User: A lysine between two methionines marks this site on the target, a biotin/lipoyl attachment protein. What makes a nanobody suit that surface?
Target: MTVSIQMAGNLWKVHVKAGDQIEKGQEVAILESMKMEIPIVADRSGIVKEVKKKEGDFVNEGDVLLELSNSTQ
Starting nanobody: QVQLQESGGGLVQAGGSLRLSCAASGSISRITVIGWYRQAPGKQRELVAVIFRGRTGYADSVKGRFTISRDNAKNTVYLQMDSLRPEDTAVYYCNAIILGYTVEKYWGQGTQVTVSS

The predicted pose of the binder on its target:
């Protein structure tokens, strides 16, 4: 399961790290696009397995930001 | 569910103006990112203007010539395009990203803008 980038921009801040519990609707990062700060919001709940991008990275629409734990449950 | 419907495209001579409209079928909240993208033949789709929480941003190629605005009463976003150039010829798309409890993304069908020299 993943949380993905919705538009191109520079990843200005990432609020979460591996091991964190996140909730649907939670702001997990801030994207800078056209000099605007745009929240990246989680569209699902879960535990962060890996953060796939770093602060300062340029990111594109569809890039994976968070990989969430793949539970067998 | 939101549907986006663009209108206002057409054929115009260089130096002319057009106003594109993007009407939404549902309410567009303050947490909605509205963008205008364009795609010229053989090129990748590019973001040209964005409006979010009353702030606006523009691609360098259109800054000073294009203006994005929002009329909440009409649930509509506009792109005023002035001093049009042949290079502005493209299909223009409205995009909405809703950042509420659910994250939803919607595209319009596109409207053709053709600028003749």

Model: That lysine is the target's Lys35, in a loop beside a strand carrying Met36, Ile38, Pro39 and Val41. The nanobody meets the strand mainly through its CDR2 and CDR3 loops. All structures and binding effects here are calculated, and only experiments could confirm them. Residues are numbered sequentially along each chain, and each mutant is compared with the reference, the best nanobody so far.

User: What happens with valine 33 to arginine, arginine 53 to lysine, tyrosine 58 to phenylalanine and tyrosine 101 to arginine?

Model: Predicted affinity is much lower, and the mutant cannot be placed reliably on the target. In the reference, CDR1's Val33 rests against target Ile38, while the other three positions make little or no contact. A long, charged arginine may suit that hydrophobic spot poorly, but no mutation is tested separately.

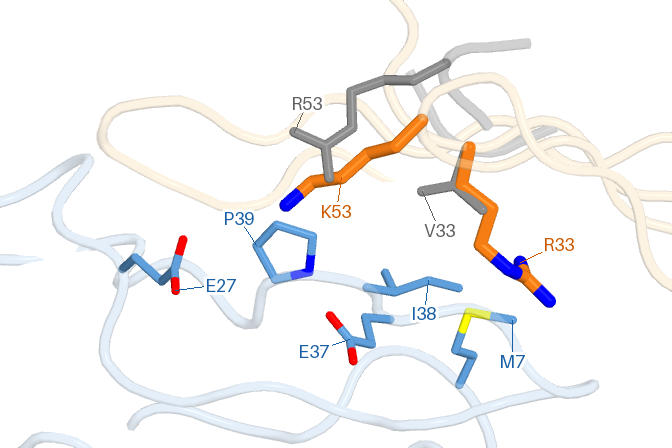
Valine 33 to arginine and arginine 53 to lysine, overlaid on the reference pose near target Glu37, Ile38 and Pro39, with old side chains gray, new ones orange and target residues blue. Each close-up shows one of several predicted models, with close polar atoms joined by dashes; a bond that most other predictions lack is treated as absent in the text.

User: And tyrosine 58 to serine?

Model: Predicted affinity is higher, and this becomes the reference. Both the large ring and the small serine only graze target Met34 from CDR2, so the contacts leave the gain unexplained.

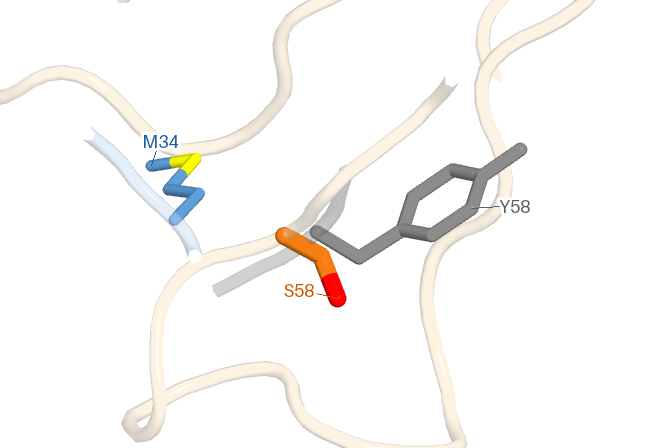
Tyrosine 58 to serine beside target Met34.

User: How about arginine 30 to serine, phenylalanine 52 to tryptophan, threonine 56 to serine and isoleucine 98 to valine?

Model: The predicted effect is negative. In CDR2, Trp52 covers target Ile38 and Pro39 as phenylalanine does, and position 56 still brushes Met36. Positions 30 and 98 have no lasting contact. The nanobody's Arg55 even gains a hydrogen bond to the backbone of target Lys35, so no cause stands out.

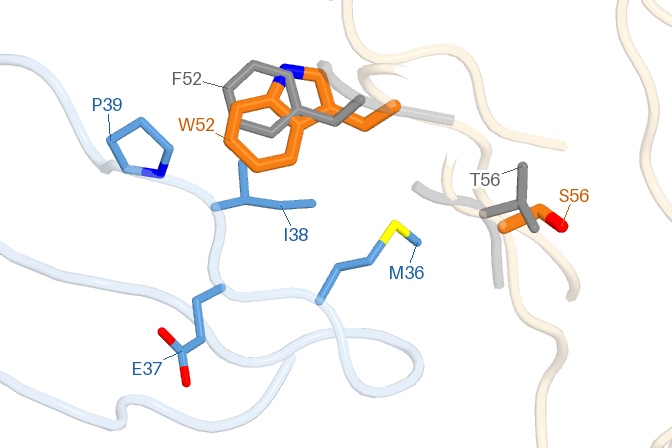
Phenylalanine 52 to tryptophan and threonine 56 to serine near target Met36, Ile38 and Pro39.

User: What does glycine 57 to arginine do?

Model: It lowers predicted affinity. This CDR2 glycine hardly reaches target Met34 and Met36, whereas arginine packs against both. The nanobody's Leu99 gains contact with target Gln6, but its Val33 leaves target Ile38 and its Lys105 loses a hydrogen bond to the Gln6 backbone. The added bulk may shift the whole fit.

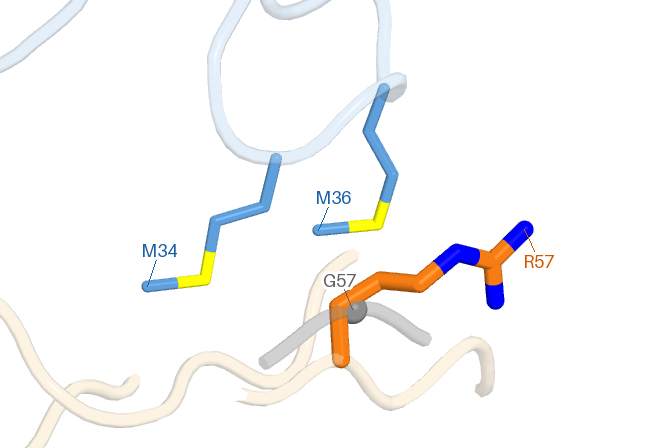
Glycine 57 to arginine beside target Met34 and Met36.

User: What about isoleucine 51 to leucine, threonine 56 to serine, isoleucine 97 to leucine and tyrosine 101 to lysine?

Model: The predicted effect is positive, and all four carry forward. In CDR3, Leu97 keeps the packing on target Gln6 and Met7, while Lys101 touches target Lys24 more lightly than tyrosine. In CDR2, Leu51 loses a faint contact with target Met36 and Ser56 keeps one. The nanobody's Leu47 and Val50 now reach target Ala8 and Met7, respectively, though its Lys105 loses the Gln6 hydrogen bond. Better hydrophobic seating is plausible, but no single mutation can take the credit.

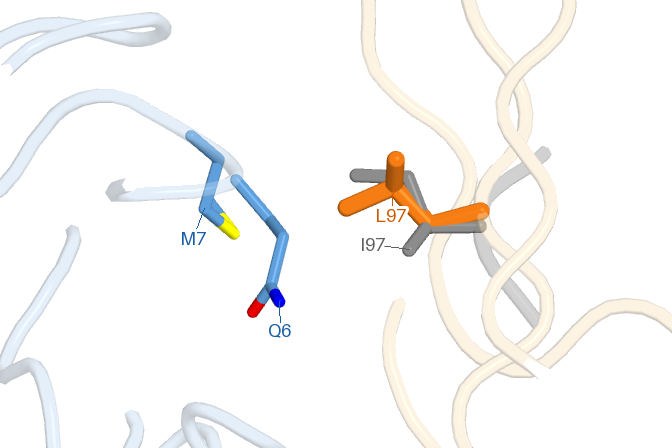
Isoleucine 97 to leucine beside target Gln6 and Met7.

User: And serine 56 to alanine?

Model: Predicted affinity is essentially unchanged, so serine stays. Either residue just skims target Met36, suggesting that the hydroxyl contributes little.

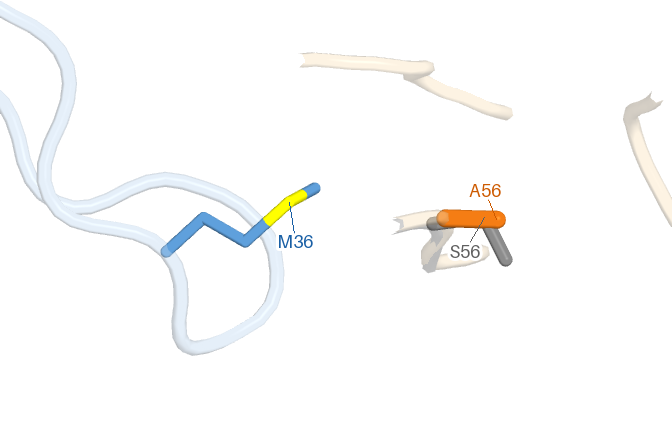
Serine 56 to alanine near target Met36.

User: How does leucine 97 to phenylalanine fare?

Model: Its predicted effect is strongly negative. The ring still lies against target Gln6 and Met7. The nanobody's Trp107 also gains contact with target Glu61, and its Lys63 moves away from the like charge of target Lys35. None of that explains the loss, though a rigid ring may fit poorly where branched aliphatic chains sit well.

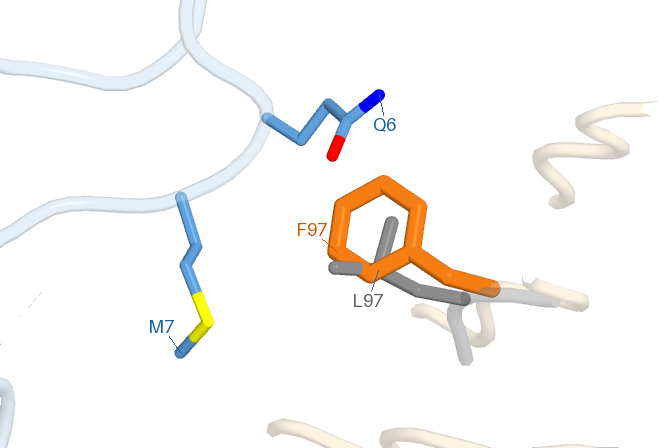
Leucine 97 to phenylalanine beside target Gln6 and Met7.

User: And phenylalanine 52 to leucine?

Model: Predicted affinity is lower. Phenylalanine spans target Met36, Ile38 and Pro39, but leucine keeps only Met36. New contacts from the nanobody's Leu47 and Trp107 apparently cannot replace the ring's broad cover of this hydrophobic strand.

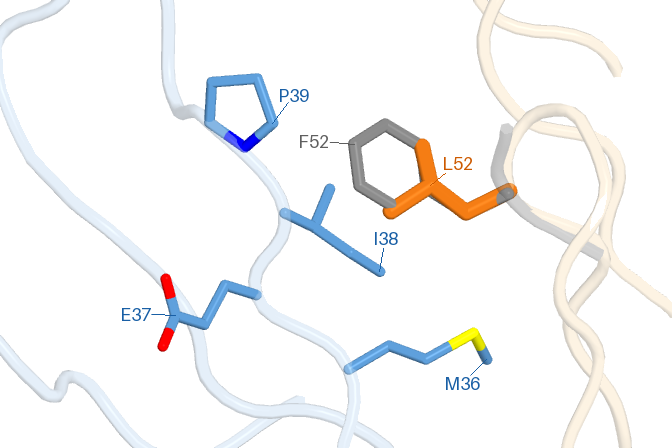
Phenylalanine 52 to leucine near target Met36, Ile38 and Pro39.

User: What about phenylalanine 52 to tryptophan, arginine 55 to lysine, glycine 57 to threonine and glycine 100 to methionine?

Model: Together they give much lower predicted affinity. Trp52 keeps its packing and hydrogen-bonds to the backbone of target Glu37. Thr57 presses on target Met34 and Met36, bonding to the Met34 backbone. Lys55 lacks arginine's bond to target Lys35, and CDR3's Met100 remains marginal near target Gly25 and Val41. Replacing flexible glycines could strain the loops, but the causes cannot be separated.

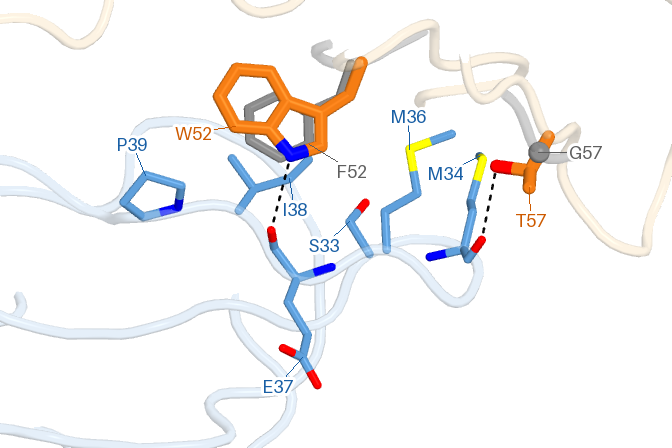
Phenylalanine 52 to tryptophan and glycine 57 to threonine near target Met34, Met36 and Glu37.

User: And phenylalanine 52 to tryptophan with serine 56 to valine, glycine 57 to histidine and leucine 99 to isoleucine?

Model: The predicted effect is large and negative. Trp52 adds contact with target Glu37, Val56 still grazes Met36, and His57 lies along Met34, Lys35 and Met36, bonding to the Met34 backbone. In CDR3, Ile99 trades light, scattered contacts for packing on target Val41, and Lys101 gains a backbone bond with target Gly25. However, the nanobody's Val50 loses target Met36. Crowding in CDR2 is one possible reason.

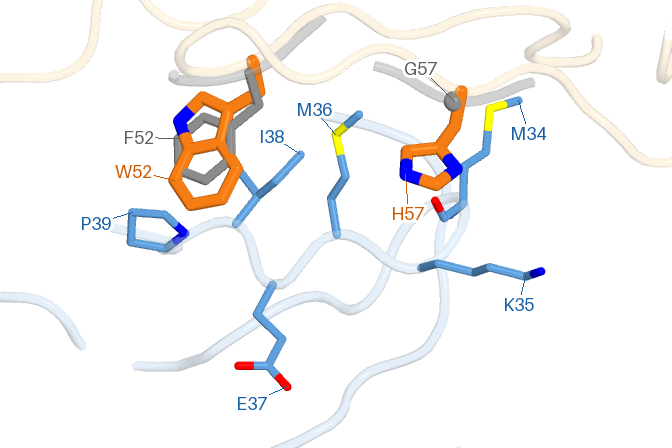
Phenylalanine 52 to tryptophan and glycine 57 to histidine near target Met34, Lys35, Met36 and Glu37.

User: What does valine 103 to glutamine do?

Model: Predicted affinity falls sharply. This CDR3 valine nestles against target Gln6, Val41 and Asp43. Glutamine gives up Gln6 and forms hydrogen bonds to the backbone of Val41 and Ala42. Those bonds may not repay the cost of stripping water from a polar amide.

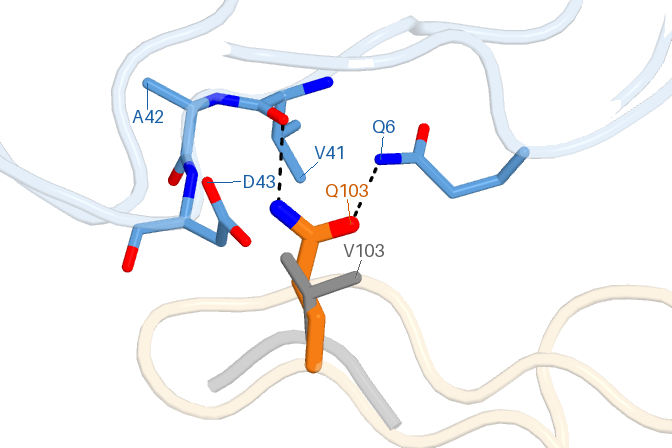
Valine 103 to glutamine among target Gln6, Val41, Ala42 and Asp43.

User: How about glycine 57 to phenylalanine?

Model: Predicted affinity is far lower. Where glycine makes only glancing contact, the ring packs on target Met34, Lys35 and Met36. As with arginine, the trouble may be bulk or the loss of glycine's backbone freedom.

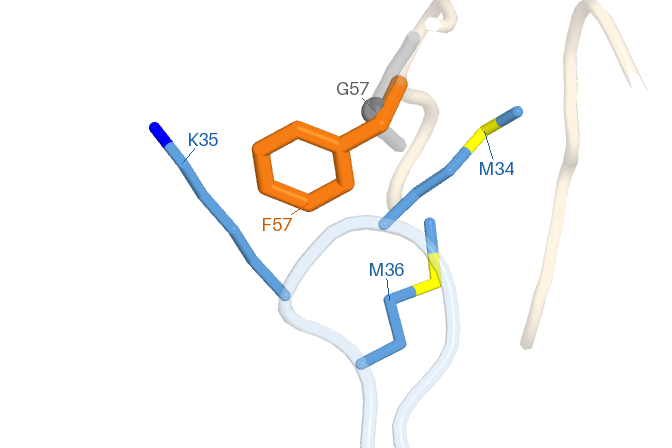
Glycine 57 to phenylalanine beside target Met34, Lys35 and Met36.

User: And isoleucine 31 to asparagine?

Model: The predicted effect is positive, making this the reference. Neither residue holds a contact with the target from this CDR1 position, and the nanobody's Leu47, Val50 and Arg55 lose packing on target Ala8, Met7 and Met36, respectively. The contacts offer no explanation, though asparagine might favor a better loop shape.

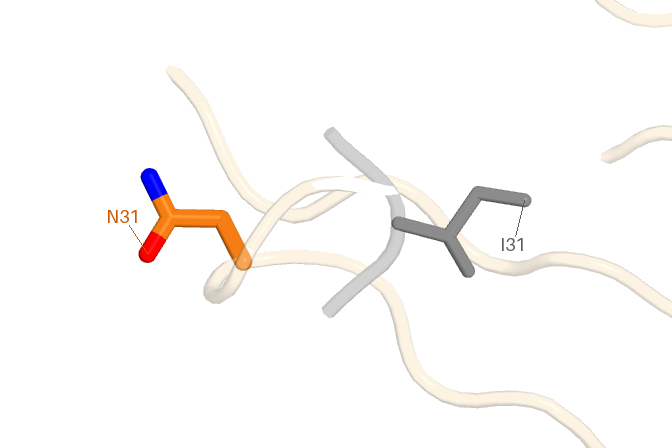
Isoleucine 31 to asparagine, with the earlier nanobody overlaid on the new pose and no target residue near enough to show.

User: What about serine 56 to asparagine?

Model: Predicted affinity holds about level, and serine is kept. Asparagine brushes target Met36 just as lightly, consistent with a tolerant position at the interface's edge.

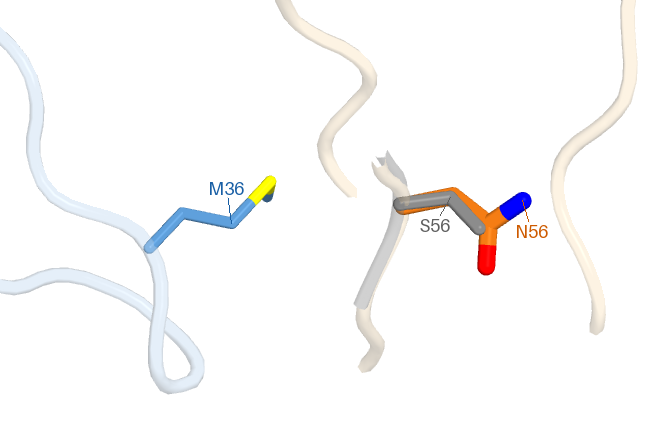
Serine 56 to asparagine near target Met36.

User: And lysine 105 to isoleucine?

Model: Here the predicted effect is negative. The CDR3 lysine forms a salt bridge with target Glu61, whereas uncharged isoleucine merely grazes Gln6. The nanobody's framework Arg45 takes up Glu61, and its Leu47 and Arg55 regain packing, but these seem incomplete substitutes.

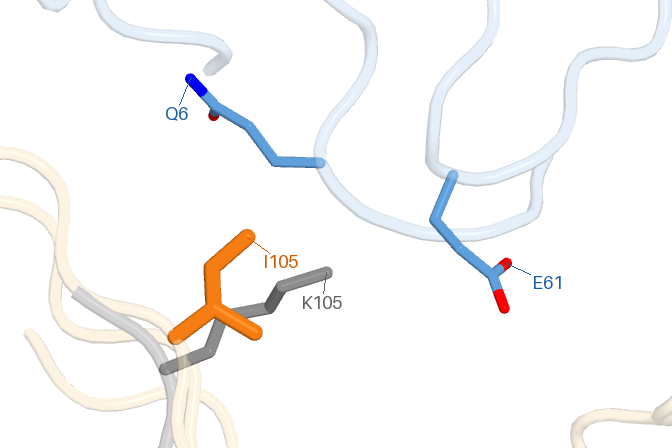
Lysine 105 to isoleucine near target Gln6 and Glu61.

User: How does glycine 57 to leucine fare?

Model: Predicted affinity is lower. Leucine replaces glycine's faint touch with packing on target Met34, Lys35 and Met36. Charged, aromatic and aliphatic replacements all lose here, which suggests a need for glycine's small size or flexibility.

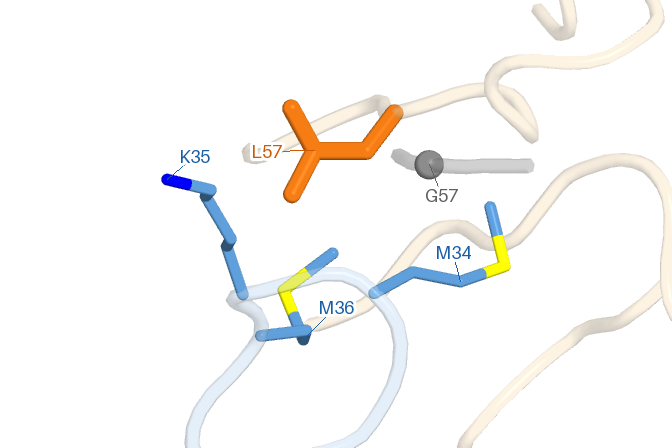
Glycine 57 to leucine beside target Met34, Lys35 and Met36.

User: Which design is best overall?

Model: The reference carrying Asn31, Leu51, Ser56, Ser58, Leu97 and Lys101. Its predicted affinity is much higher than the starting nanobody's, and its interface is modelled with confidence.
Final nanobody: QVQLQESGGGLVQAGGSLRLSCAASGSISRNTVIGWYRQAPGKQRELVAVLFRGRSGSADSVKGRFTISRDNAKNTVYLQMDSLRPEDTAVYYCNALILGKTVEKYWGQGTQVTVSS

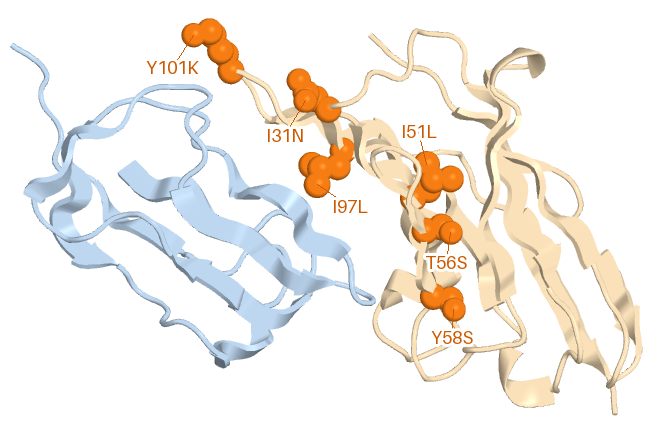
The final complex, with the target pale blue, the nanobody pale orange and side chains that differ from the start as orange spheres.

User: So what does this target want from a binder?

Model: The predictions favor a mostly hydrophobic face of well-matched sizes. The nanobody's Leu47 and Val50 cover target Met34, its Val33 meets target Ile38, and its Phe52 ring spans target Met36, Ile38 and Pro39. CDR3 does best with branched aliphatic residues: Leu97 on target Gln6 and Met7, Leu99 on Pro39 and Val41, and Val103 on Gln6 and Asp43. A positive charge at nanobody position 105 complements target Glu61.

In CDR2, the predictions favor glycine at 57 and serine over tyrosine at 58, while 56 accepts serine, alanine or asparagine. They disfavor leucine at 52, added bulk at 57, phenylalanine at 97 and glutamine at 103. Tryptophan at 52 and arginine at 33 appear only in losing combinations, so their own effects remain uncertain. Extra contacts and hydrogen bonds alone do not mean higher predicted affinity.